Designing a nanobody against a Planctomycetia recombinase

How can a nanobody grip a surface where oily and charged side chains lie side by side? This mostly helical site on a Planctomycetia recombinase mixes leucine, valine, methionine and phenylalanine with acidic residues and an arginine. Burying nonpolar groups generally pays, while burying a charge is costly unless it finds a partner.

Target sequence: MSLKVVLTHLAEYDLMNAGDWYQERAGGGFKFASRVREALEQVGAMPEIHPVVHADVRRGRIRGYPYLFYYRVRTDRVEVIAILHGRRSDDAWEARL

Starting nanobody: QVQLQESGGGLVQAGGSLRLSCAASGRSIRNFLMGWFRQAPGKEREFVAAITPGRGVTNYADSVKGRFTISRDNAKNTVYLQMNSLKPEDTAVYYCAAEELLRFDGPGDYWGQGTQVTVSS

All structures and binding outcomes here come from computation rather than measurement. Numbering is sequential along each chain, with no antibody scheme. Mutations are always in the nanobody and are made on the parent sequence, the best design so far. The starting nanobody has no reliably modelled position on the target.

Trial 1. What does G108E in CDR3 do?

Prediction: It ranks worse. A flexible glycine becomes an acid, but neither version docks reliably, so contacts cannot explain the loss.

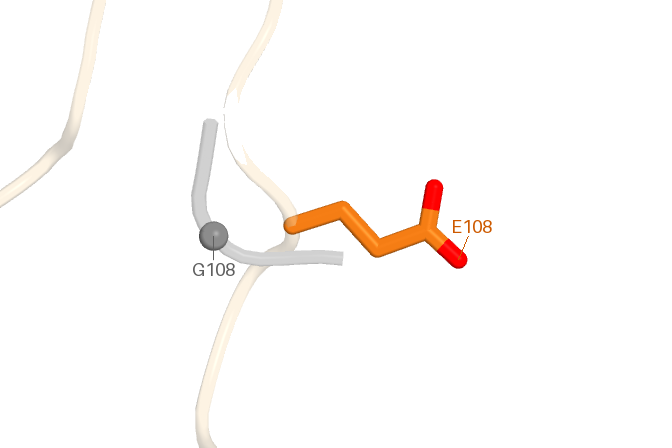
G108E, with the old binder laid onto the new pose, the old side chain gray and the new orange; target residues, otherwise blue, are too distant to draw. These views use one predicted model apiece and draw its polar contacts as dashes; the text follows the consensus of the predictions, so the two can differ.

Trial 2. How do A50M and V57G in CDR2 fare with R103W and G108Y in CDR3?

Prediction: Together they are computed to be unfavorable. The added aromatic rings bring no definite binding mode, and no single mutation can be blamed.

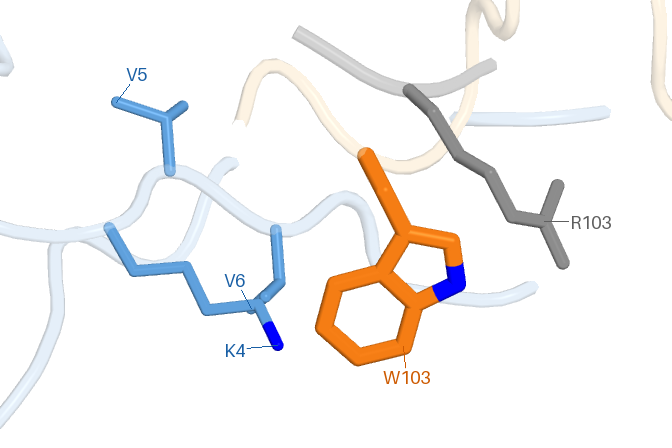
R103W with target residues K4, V5 and V6.

Trial 3. Does G54N in CDR2 matter?

Prediction: The ranking is essentially unchanged. With or without the polar amide, the nanobody's placement is uncertain.

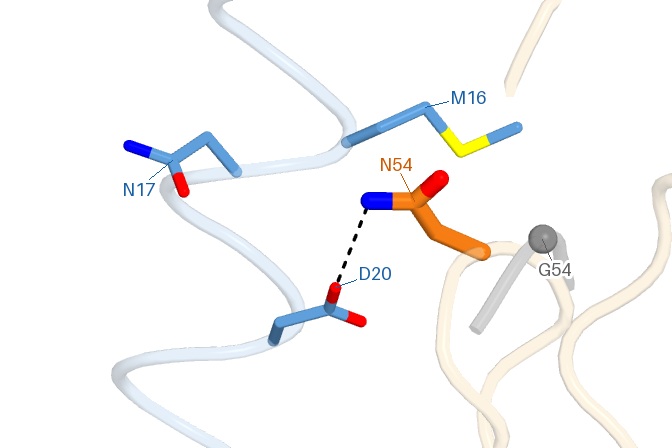
G54N with target residues M16, N17 and D20.

Trial 4. What follows from G35F, T52K, P53L and G108Q, spread over all three CDRs?

Prediction: Predicted affinity is lower. Each side chain grows, but there is still no dependable interface to interpret.

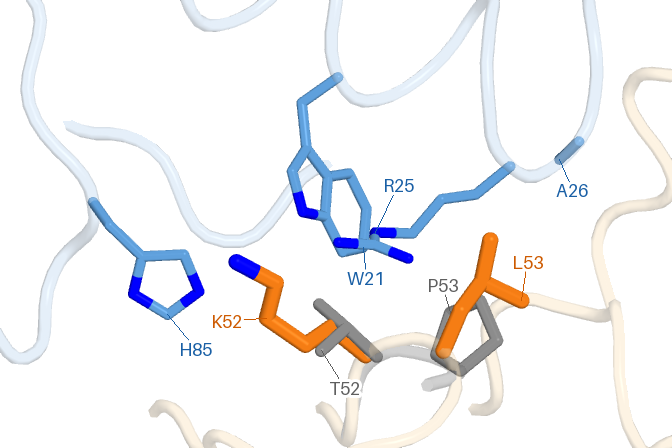
T52K and P53L, old binder overlaid on the new pose, with target W21, R25, A26 and H85.

Trial 5. What if L33V shortens a CDR1 side chain?

Prediction: This is a predicted loss. Valine has less reach than leucine, though neither design is placed well enough to show a lost contact.

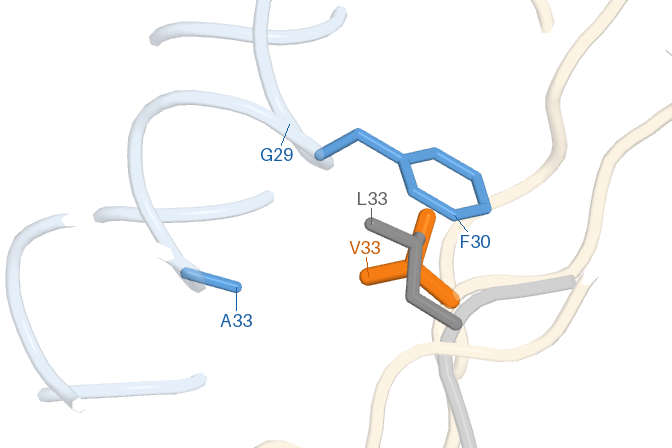
L33V with target residues G29, F30 and A33.

Trial 6. How do L33F, T52Y, P53F and F104R perform together?

Prediction: Predicted binding is weaker. CDR1 and CDR2 gain rings, CDR3 trades one for a charge, and the docking remains unresolved.

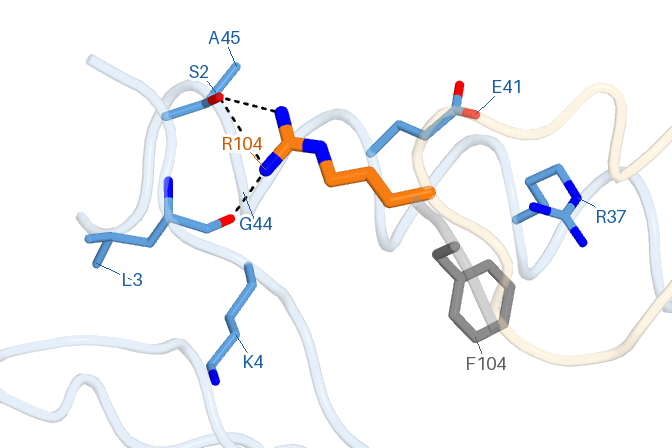
F104R with target residues including K4, R37 and E41.

Trial 7. What does L102F in CDR3 do?

Prediction: Predicted affinity is higher, and L102F enters the parent sequence. The leucine had no assignable contacts, whereas the phenylalanine rests against target E12, L15 and M16 in a now credible complex. Its broad ring probably anchors the loop on this helix.

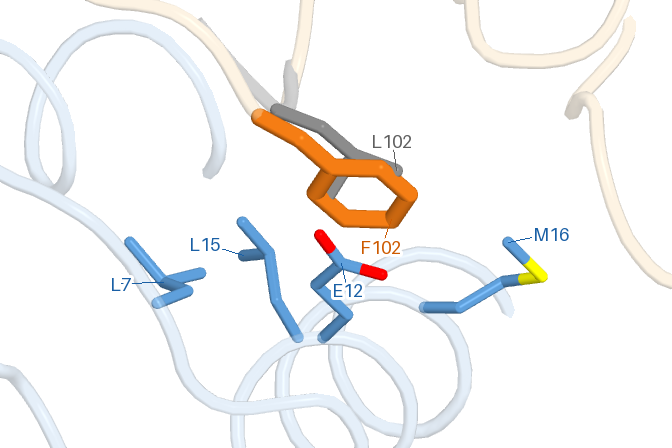
L102F with target residues L7, E12, L15 and M16.

Trial 8. How does G54L in CDR2 compare?

Prediction: It ranks worse. Glycine only grazes target M16, while leucine lies against both Y13 and M16. The extra contact does not explain the loss. Since asparagine was tolerated in an earlier parent, the cost may lie in leucine's nonpolar bulk.

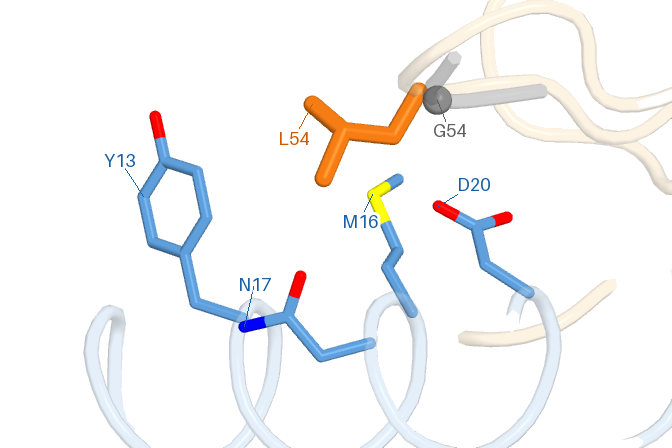
G54L with target residues Y13, M16, N17 and D20.

Trial 9. What if L33W enlarges the CDR1 leucine?

Prediction: A large predicted loss follows. Leucine fits against target G29 and F30, and with tryptophan the complex becomes uncertain. The indole may be too big for this spot.

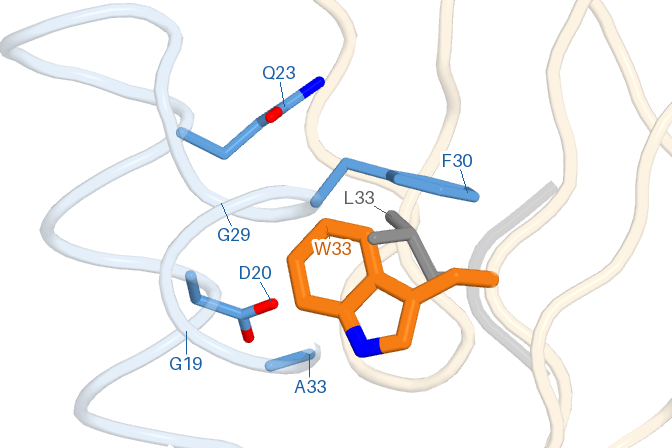
L33W with target residues including Q23, G29, F30 and A33.

Trial 10. What does the charge reversal R55D in CDR2 do?

Prediction: Predicted binding is far weaker. Arginine forms salt bridges with target D20 and E24, while the aspartate version has no reliable placement. An acid facing those acids probably turns attraction into repulsion.

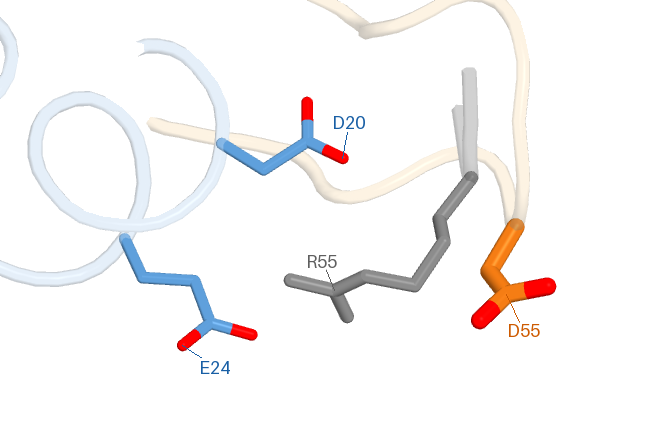
R55D with target residues D20 and E24.

Trial 11. What happens when E99L removes a CDR3 charge?

Prediction: The mutation is computed to be favorable and is kept. Glutamate lay against target F30 and formed a salt bridge with R37. Leucine gives up the bridge but covers both F30 and A33, and nanobody V57 gains a backbone hydrogen bond to target Q23. A hydrocarbon likely suits this oily patch better than a partly buried carboxylate.

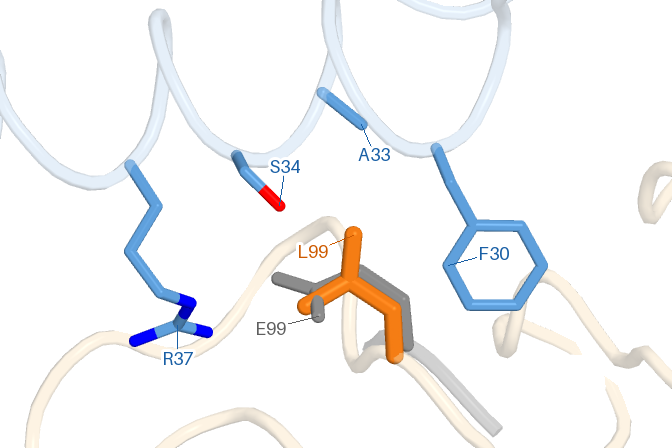
E99L with target residues F30, A33, S34 and R37.

Trial 12. How do L33Y, V57T, L99G and L101V fare together?

Prediction: They rank far worse, and the model no longer settles on a complex. In the parent, L33 and L99 both meet target F30, V57 lies along target D20, Q23 and E24, and L101 makes only light contact. Disturbing the cover over F30 is one plausible cause, but the effects cannot be separated.

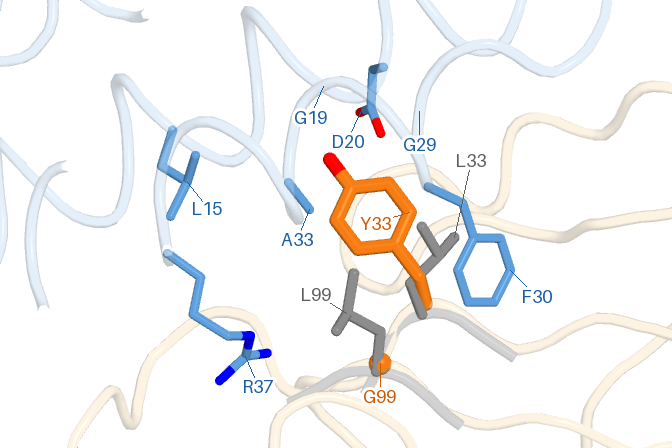
L33Y and L99G with target residues including G29, F30, A33 and R37.

Trial 13. What does L101R in CDR3 do?

Prediction: Predicted affinity is much lower. Leucine merely brushes target L15 and A33, yet arginine leaves the docking in doubt. A long, charged side chain is probably hard to accommodate beside these nonpolar residues.

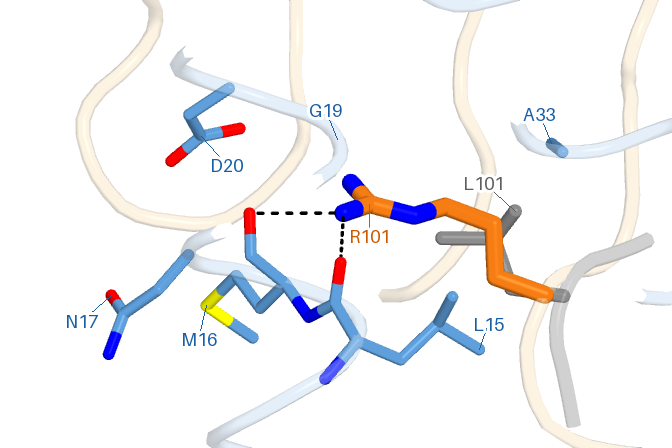
L101R with target residues including L15, M16, D20 and A33.

Trial 14. Does R30S in CDR1 matter?

Prediction: It ranks about the same, so the parent stands. Neither side chain makes lasting contact with the target, which fits the neutral result.

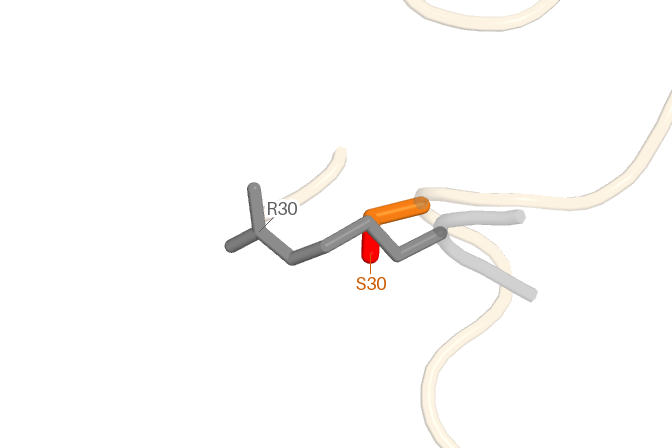
R30S, with no target residue near enough to draw.

Trial 15. What if CDR3 receives L101F, F102L, R103L and F104L?

Prediction: The set is computed to be strongly unfavorable. The new F101 presses on target L15 and A33, but the nanobody shifts. Residue 102 leaves target E12, L15 and M16, residue 103 loses its backbone hydrogen bond to target R37, and residue 104 abandons target V5, L7, R37 and L40. CDR2 also loses its backbone bonds to target Q23 and its R55 packing against target D20. Where the rings sit seems to matter more than how oily the loop is.

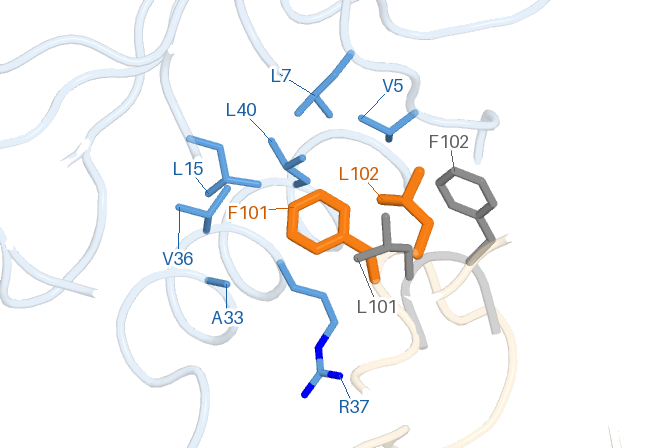
F102L and L101F, old binder overlaid on the new pose, with target residues including V5, L15 and A33.

Trial 16. How do R30S, L101I, P107E and D109E perform together?

Prediction: They give a predicted gain, and all four join the parent sequence. Residue 101 now brushes target L15 and M16 instead of L15 and A33. Where proline only grazed target R37, E107 makes a backbone hydrogen bond to it, and E109 comes within light contact. S30 stays clear of the target.

Nanobody F102 adds contact with target L7, and F104 with target V36. Nanobody L99 trades target A33 for R37, while E100 loses its backbone bond to that arginine. Replacing proline may let CDR3 settle more closely, with the acids complementing R37, but no mutation can be credited alone.

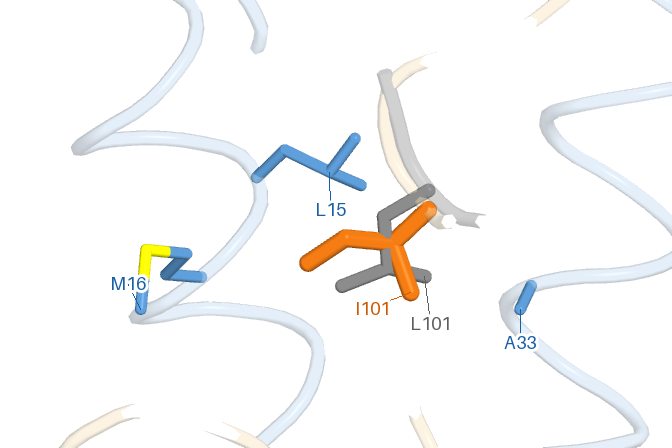
L101I with target residues L15, M16 and A33.

Trial 17. What does the isomer swap L33I do?

Prediction: It ranks far worse. Both side chains meet target F30; nanobody L99 regains target A33, and F104 loses target V36. These small changes do not account for so large a drop. Branching next to the backbone, shared with the valine tried earlier, may fit poorly here.

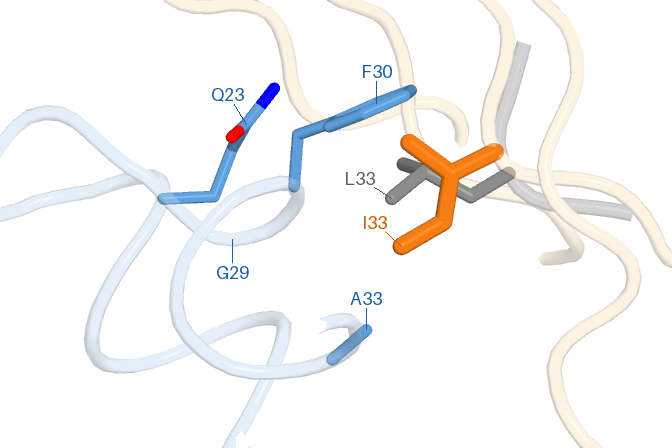
L33I with target residues Q23, G29, F30 and A33.

Trial 18. What follows from L33H, L99V, F104I and G106K?

Prediction: Predicted binding is much weaker. H33 and V99 keep target F30 and add A33, though histidine brings polarity to an oily patch. Residue 104 loses target L7 and V36 while gaining E41, and residue 106 loses its backbone hydrogen bond to E41. Nanobody A50 leaves target F30, and E107 loses its bond to target R37. Poorer packing and lost hydrogen bonds probably share the blame.

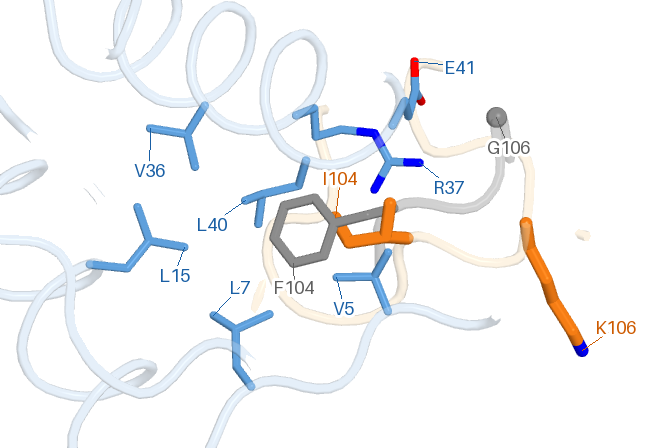
F104I and G106K with target residues including V5, L7, V36, R37, L40 and E41.

The best design overall comes from trial 16 and carries R30S, E99L, L101I, L102F, P107E and D109E. It ranks far better than the start, and its interface is predicted with confidence.

Final nanobody: QVQLQESGGGLVQAGGSLRLSCAASGRSISNFLMGWFRQAPGKEREFVAAITPGRGVTNYADSVKGRFTISRDNAKNTVYLQMNSLKPEDTAVYYCAALEIFRFDGEGEYWGQGTQVTVSS

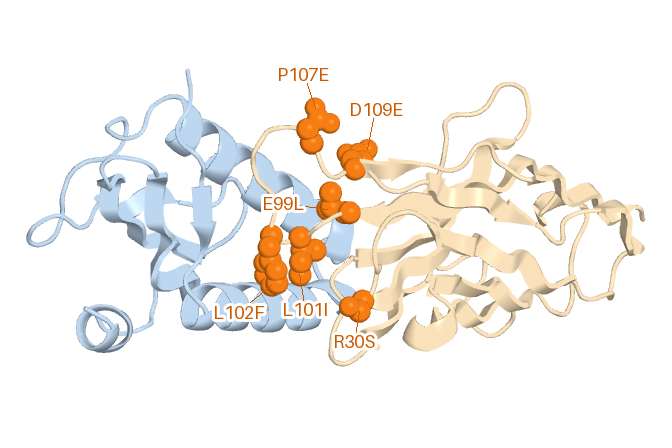
The final complex, with the target pale blue, the nanobody pale orange and side chains that differ from the start as orange spheres.

What does this target want from a binder? The predictions favor phenylalanines at nanobody positions 102 and 104, the first against target L7, E12, L15 and M16, the second against V5, L7, V36, R37 and L40. Only the ring at 102 was tested alone. They also favor leucines at 33 and 99, which join nanobody F37 and A50 around target F30, and leucine or isoleucine at 101.

Around these nonpolar contacts, the favored design keeps polar partners. Nanobody R55 and T52 engage target D20, while A50, V57 and N59 hydrogen-bond with target Q23. Backbone hydrogen bonds link nanobody R103 and E107 to target R37, and G106 to target E41.

The predictions disfavor an acid at nanobody position 55, arginine at 101, leucine at 54, and combinations that remove the CDR3 phenylalanines. They also favor leaving L33 alone, since every design that replaces it, even with isoleucine, ranks worse.